# Reading the interface between a minibinder and gluconokinase

The starting design is a 74-residue minibinder that lays its first helix across gluconokinase from a gastropod. All structures and binding effects here come from computation rather than experiment.

Target: MNKSIIFVIMGVCGSGKTTVAGKLSKEIHCSYRDADNFHSEENKKKMASGYPLTDEVTETVCVETQTQIGPRSDLPRQDRIPWLLAIYGYIKSLSDSNTPGIVTCSALKRKYRDILVFGEDALRKEHAGTQENGCPVLFVYLKGSPTLISARLKERKGHFMPAELLQSQIDILEEPDEFERHVTVDIDCSVDTIVSSIIKHIK

Starting design: QNMSEKEERIAEIKEELKEIREMLDNLADEGLVKYKIKDGKLQIYEVKGDKKKPLKELEEHYNKLEKELKELEQ

Predicted complex (target, then binder):
Amino acid sequence: MNKSIIFVIMGVCGSGKTTVAGKLSKEIHCSYRDADNFHSEENKKKMASGYPLTDEVTETVCVETQTQIGPRSDLPRQDRIPWLLAIYGYIKSLSDSNTPGIVTCSALKRKYRDILVFGEDALRKEHAGTQENGCPVLFVYLKGSPTLISARLKERKGHFMPAELLQSQIDILEEPDEFERHVTVDIDCSVDTIVSSIIKHIK
Amino acid sequence: QNMSEKEERIAEIKEELKEIREMLDNLADEGLVKYKIKDGKLQIYEVKGDKKKPLKELEEHYNKLEKELKELEQ
């Protein structure tokens, strides 16, 4: 039995993550969840249920708990580590059940991607993670030039994203490197072509 | 159909609101903004650097979309 792959569709805002995830989920017949779905109640439940914690994670959990009272959060989302660990918990559950799945998450920094693969082990000073030691994640990096992404955003009726803010996302991005299990897909093509290349990569 | 068009518009707005929140969270993690959402209304209350104008425009757009969403979901 081949080990199932968990896809994390990543890239800056406007790269088409939701569209690609939706099409891919239909093509390979698996579940799809957006990282935004993990912010509120699921994050709190994971932390409260005794997830193993480091000193950083413990401090982070305590701060978020103190600022989020009640089942719904109207407070700013200022701490990403508990959120990333909640997503990891989902990825881990898929891995443990040998179940494929898709998550959309911008995942702009290497540290964030390491947390999605290795969980709390990624928070340790002496992290020696390789793909062999983590969940079977394939990062699908939707790569496009700033010009292409900006032009596409301007063509979407009613959509608004200032080019300066898009550039800020690109400046934050740490592209996947050779030590990460990933495929880089140029988005200057149709969604069907993007999805076909992802499927071809794993066959 | 009017109901299909309404449902499609709701989904478009929700996706755009999500994209804006994702972008703001990425900036907040870098210490470049602080924001909060109360009763669906976005308020960016701290901006470091020279992006105040585009962020103010984004805030206004978010709140316009949120108002439209509430009207569609009534």

Helix 1 presents a largely charged face. Binder K18 and R21 form salt bridges with target D34 and D36, while binder E19 and E22 pair with target R156 and K17. Further along, binder N26 hydrogen-bonds to target R80 and Q169, and binder D29 and E30 share target K109. Helix 2 covers a more hydrophobic patch around target F160 and L165.

Each design is compared with the incumbent, the best so far, and its edits are kept only if it takes that place.

## Along helix 1

Does M23L+I37M improve or worsen binding? Neither; the prediction is about neutral. Binder L23 keeps methionine's contacts with target L165 and Q169 and adds target M161, as befits a swap of similar hydrophobic side chains. Binder position 37 loses its backbone hydrogen bond to target D74, and binder D29 its salt bridge to target K109, at little apparent net cost.

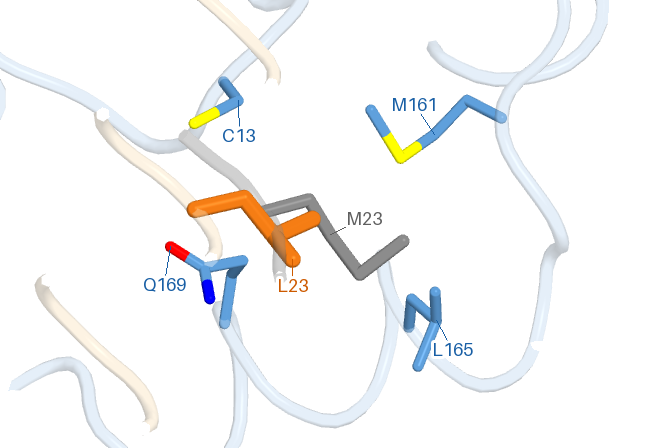
M23L beside target C13, M161, L165 and Q169, with the old side chain gray, the new one orange and target residues blue. Throughout, dashed lines are the polar contacts of just the one model drawn; some don't hold up in repeat predictions, and the text doesn't count them.

With L27I+E30D, would the binder hold on more firmly? No, less firmly in the model. Binder I27 settles against target S168 and I172, which leucine only grazed, but the shorter D30 gives up the salt bridge to target K109. Binder E19, E22 and M23 each lose a hydrogen bond while new contacts form elsewhere, so the cost cannot be pinned on one interaction.

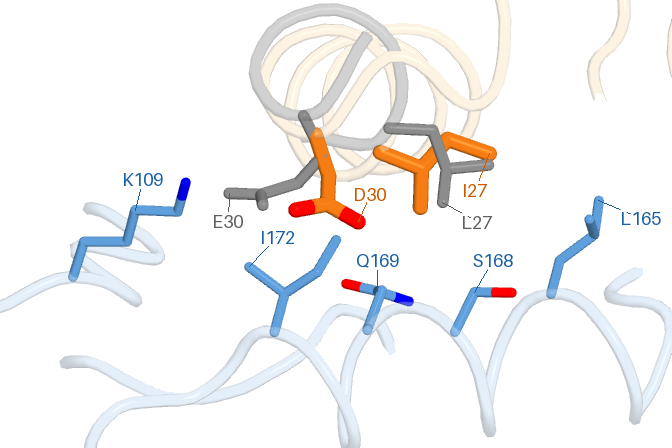
L27I+E30D with target K109, L165, S168, Q169 and I172.

Is E15D+R21E worth synthesizing for tighter binding? No, it is predicted to bind worse. The shorter binder D15 loses its hydrogen bond to target T18. At binder position 21, glutamate puts a negative charge beside target D36, formerly arginine's partner. It finds target R72 and R77 instead, but the pose moves and binder K18 parts from target D34. The new salt bridges apparently fail to repay these losses.

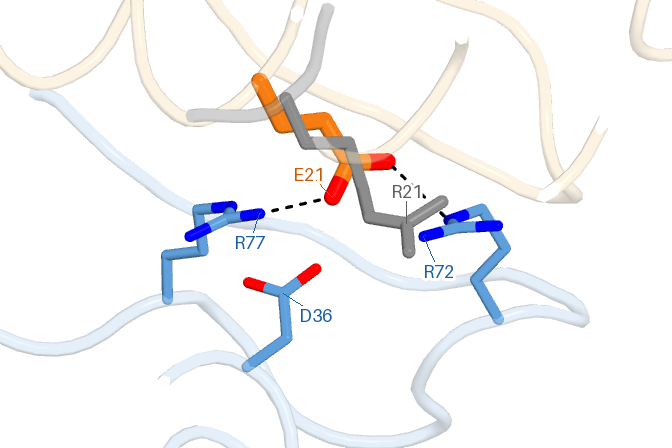
R21E with target D36, R72 and R77.

Is it true that D29E+E30N would impair recognition of the target? Yes, the prediction is poorer. Binder E29 pairs with target R80, giving up its salt bridge to target K109 and its hydrogen bond to target Y112. Uncharged binder N30 can offer that lysine only a hydrogen bond. The binder shifts, and losing both charge pairs with the lysine together may contribute.

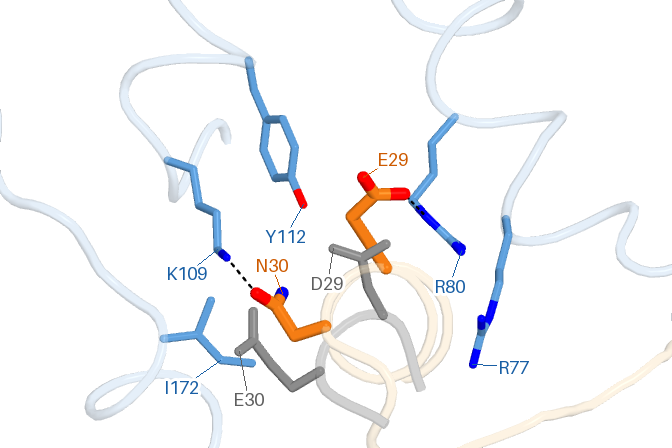
D29E+E30N with target R77, R80, K109, Y112 and I172.

Does E19R+P54M help or hurt binding? It hurts, and by a wide margin in the model. Binder E19 had a salt bridge to target R156 and a hydrogen bond to target H159. Arginine loses both and brings positive charge next to positive charge. In helix 2, binder M54 touches the same target residues as proline, P162, E164 and L165. Repulsion is the likelier culprit, although the pose also changes.

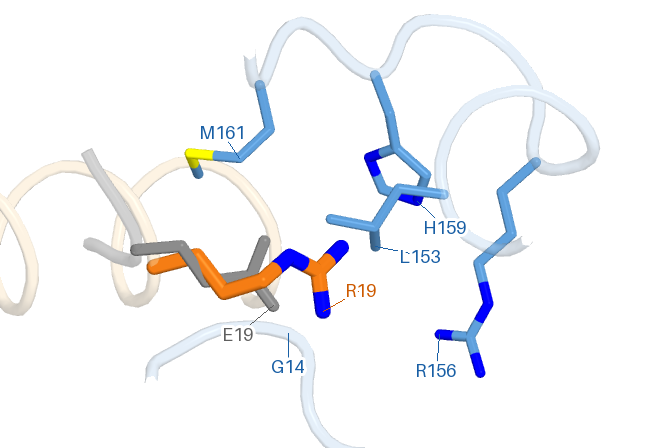
E19R with target G14, L153, R156, H159 and M161.

Would E19R+E30Q give a firmer grip? No, the computed grip is far weaker. Binder R19 now hydrogen-bonds to target H159 and lies against target C13 and M161, yet still faces target R156. Binder Q30 loses the salt bridge to target K109. E19R is never tested alone, but two large setbacks with different companions suggest that this site disfavors positive charge.

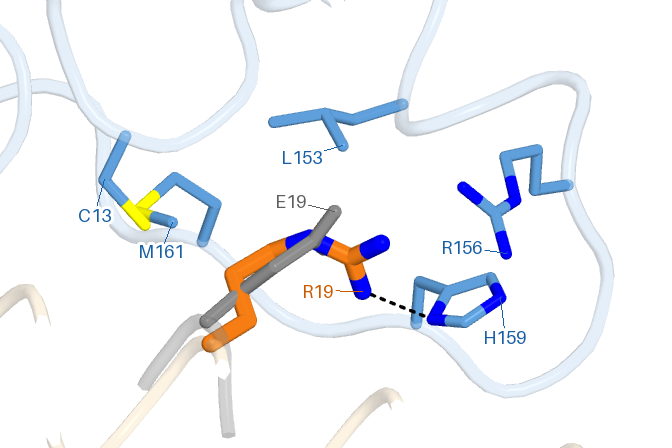
E19R with target C13, L153, R156, H159 and M161.

For tighter binding, is E22G+M23K worth making? No, it is predicted to be far worse, and the model finds no reliable placement for it. Glycine removes the binder carboxylate that engaged target K17 and S106, and it tends to destabilize helices. Lysine puts a charge where binder M23 lay against target L165. Either could be damaging, but there are no dependable new contacts to inspect.

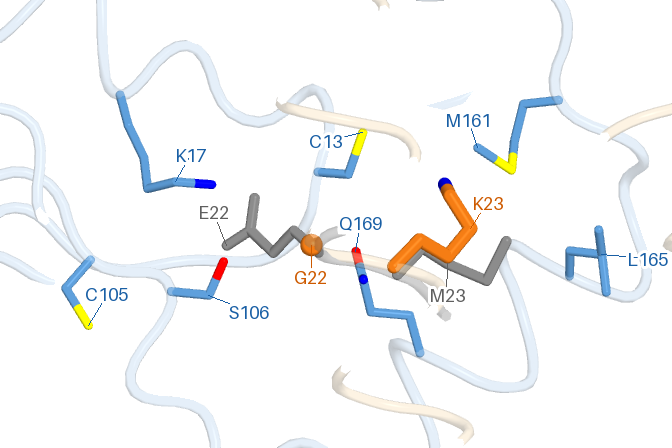
E22G+M23K with target C13, K17, C105, S106, M161, L165 and Q169.

## Around the target's F160 loop and R80

Would K36M+H61F impair recognition? No, predicted recognition stays about steady. Binder M36, in the first strand, meets target G50, whereas lysine only skimmed target D74. Binder F61 spreads over target G158, H159 and F160, where histidine touched just the last. As the pose adjusts, binder E16 gains a salt bridge to target R156 and binder E19 loses its hydrogen bond to target H159. Broader contact brings no clear gain.

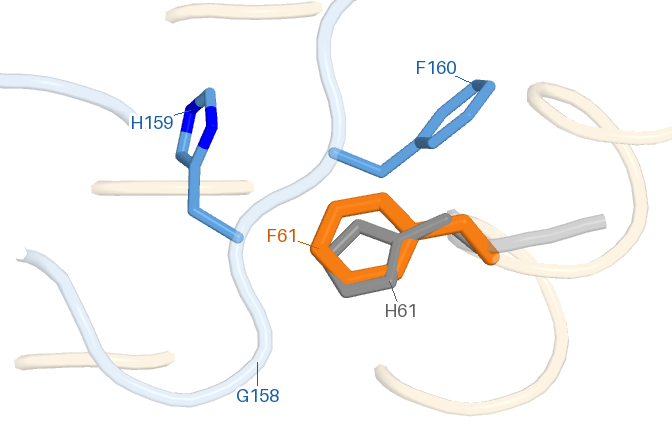
H61F with target G158, H159 and F160, the old binder laid onto the new pose.

Does D25H+N26D improve or worsen binding? The model says it improves it, making this design the incumbent. Binder D25 made little contact, but histidine rests against target H39 and hydrogen-bonds to it. Binder D26 turns asparagine's hydrogen bond with target R80 into a salt bridge, keeps target Q169 and adds target S106. The pose shifts, bringing binder A28 and D29 into hydrogen bonds with target R77. Moving the negative charge one position along plausibly suits the arginine, though neither edit earns the credit alone.

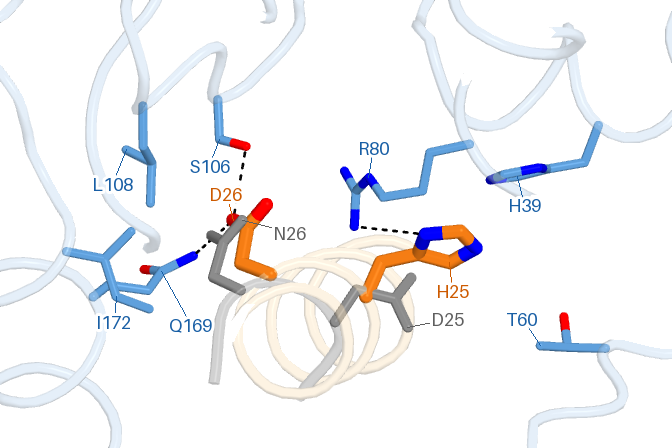
D25H+N26D with target H39, T60, R80, S106, L108, Q169 and I172.

With A28I+E57A, would the binder hold more tightly? No, it is expected to hold less tightly. Binder I28 presses against target R77, replacing the backbone hydrogen bond made with alanine there, while binder A57 still touches target F160. The binder moves, its H25 loses the hydrogen bond to target H39, and its D29 the one to target R77. The branched side chain may crowd this corner.

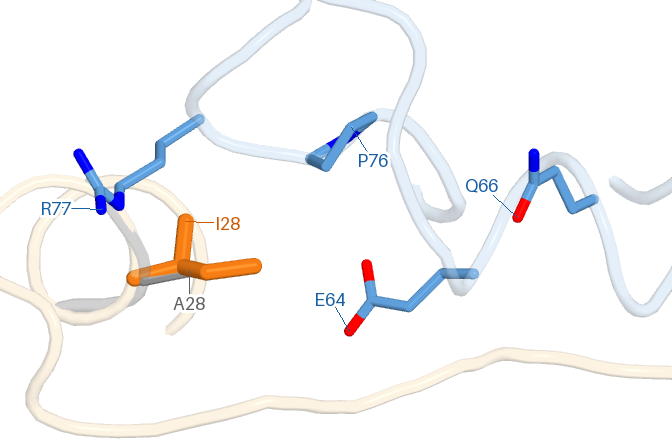
A28I with target E64, Q66, P76 and R77.

Is E16S+I20M worth synthesizing to tighten binding? Probably not; predicted binding looks unchanged. The small binder S16 gives up glutamate's contact with target H159 and its hydrogen bond to the backbone of target F160. Binder M20 reaches that phenylalanine, while binder L58 leaves it as the pose shifts. The changes may offset each other, or may each matter little.

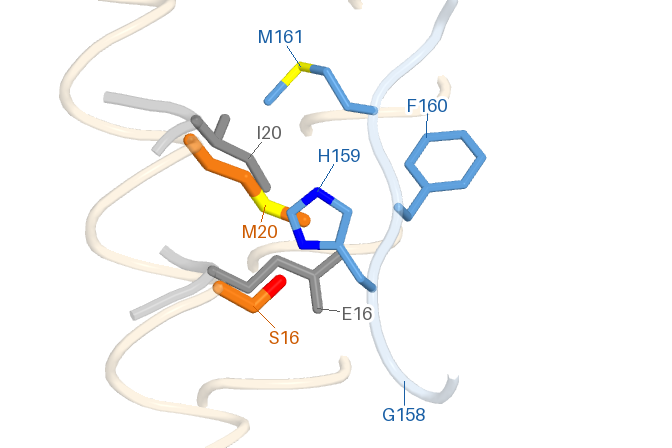
E16S+I20M with target G158, H159, F160 and M161.

## The ends of helix 1 and the L165 patch

Is it true that E15Q+L55F would impair recognition? No, predicted recognition improves, and this design becomes the incumbent. Binder Q15 keeps the hydrogen bond to target T18 without glutamate's charge, and binder F55 touches target L165 as leucine did. Elsewhere, binder H25 gains target W83, binder L27 gains target L165, and binder D29 pairs with target K111, while binder K51 and L58 shed contacts. The edited residues' own contacts do not explain the gain.

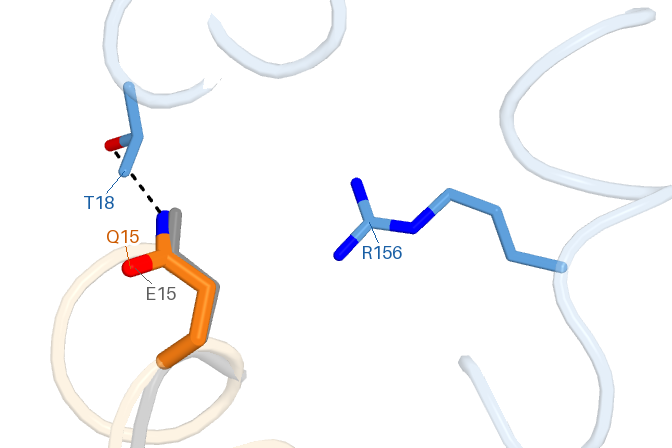
E15Q with target T18 and R156.

Does M23V+I37V strengthen or weaken binding? Neither; it looks neutral in the model. The shorter binder V23 keeps target M161 and picks up target C13, but no longer reaches target L165 or Q169. Binder I37 only brushed target M47, and valine has no lasting partner. Position 23 seems to tolerate a smaller hydrophobic side chain.

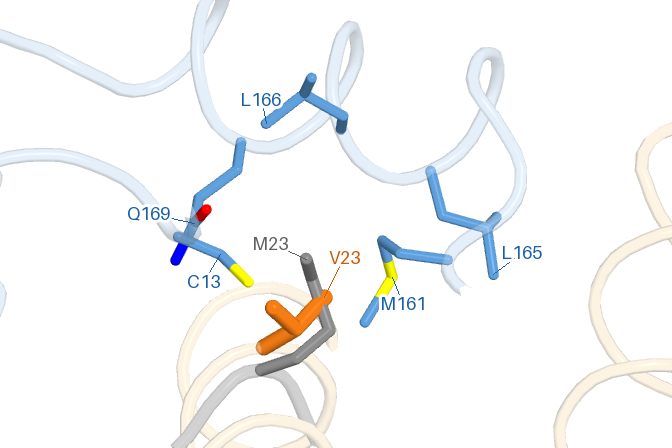
M23V with target C13, M161, L165, L166 and Q169.

Would M23V+K36E make the hold firmer? No, the predicted hold is about as firm as before. Binder V23 again sits against target C13 and M161. Neither lysine nor glutamate at binder position 36 keeps in contact with the target, which probably explains why this charge reversal is tolerated. Binder D29 also loses its salt bridge to target K111 without evident harm.

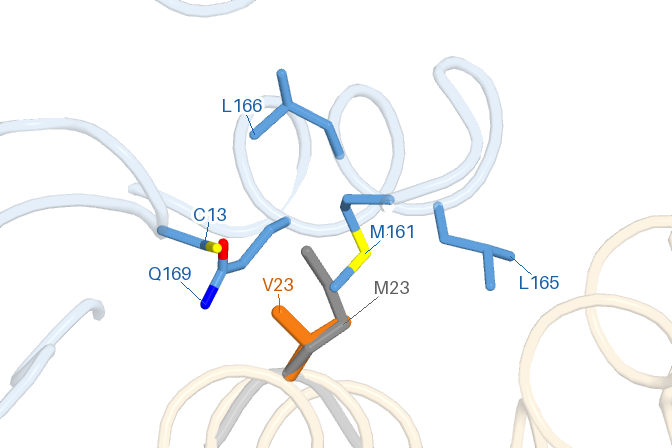
M23V among target C13, M161, L165, L166 and Q169.

Is E16D+V47A worth making for higher affinity? Probably not; computed affinity hardly moves. Binder D16 stays against target H159 and trades its hydrogen bond to the backbone of target F160 for a salt bridge to target R156. Binder position 47, in the second strand, has no persistent target partner before or after. An added salt bridge need not mean a net gain.

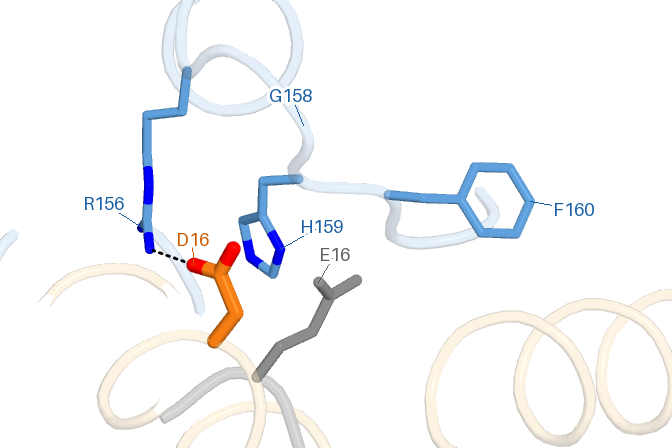
E16D with target R156, G158, H159 and F160.

Would M23V+E30A impair recognition? No, it stays about level in the prediction. Binder V23 repeats its contacts with target C13 and M161. Binder A30 still touches target I172 but cannot form a salt bridge with target K109. That pair therefore seems dispensable in this incumbent, a caution against blaming it alone for the earlier setbacks involving position 30.

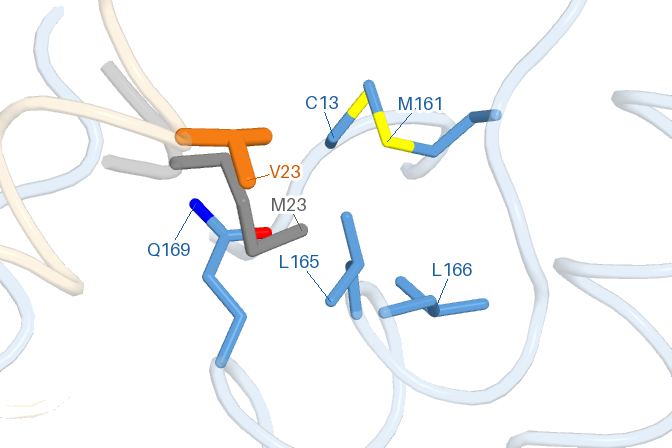
M23V next to target C13, M161, L165, L166 and Q169.

## What the target wants from a binder

The best design carries E15Q+D25H+N26D+L55F. It is predicted to bind better than the start, and its interface is modelled with confidence.

Final design: QNMSEKEERIAEIKQELKEIREMLHDLADEGLVKYKIKDGKLQIYEVKGDKKKPFKELEEHYNKLEKELKELEQ

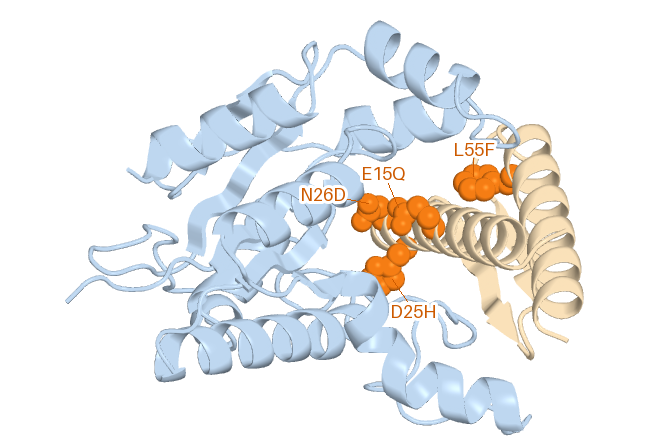
The whole final complex, with the target pale blue, the binder pale orange and side chains that differ from the start as orange spheres.

The predictions favor a helix whose charges complement the target's. Binder K18 and R21 face target D34 and D36, and binder E19 and E22 answer target R156 and K17. Around target R80, they favor histidine at binder position 25, a small residue at 28 and aspartates at 26 and 29. Glutamine at binder position 15 preserves the hydrogen bond to target T18.

Hydrophobic binder residues at 23, 27, 54, 55 and 58 cover the patch around target M161 and L165, with phenylalanine at 55 in the best design. Methionine, leucine and valine all appear acceptable at binder position 23, and positions 16, 36, 37, 47 and 61 tolerate the substitutions tried.

The predictions argue most strongly against arginine at binder position 19 and against glycine at 22 combined with lysine at 23. They also discourage the designs with an acid at 21 or a bulkier side chain at 28. Because every edit comes with a companion, these preferences at single positions remain inferences.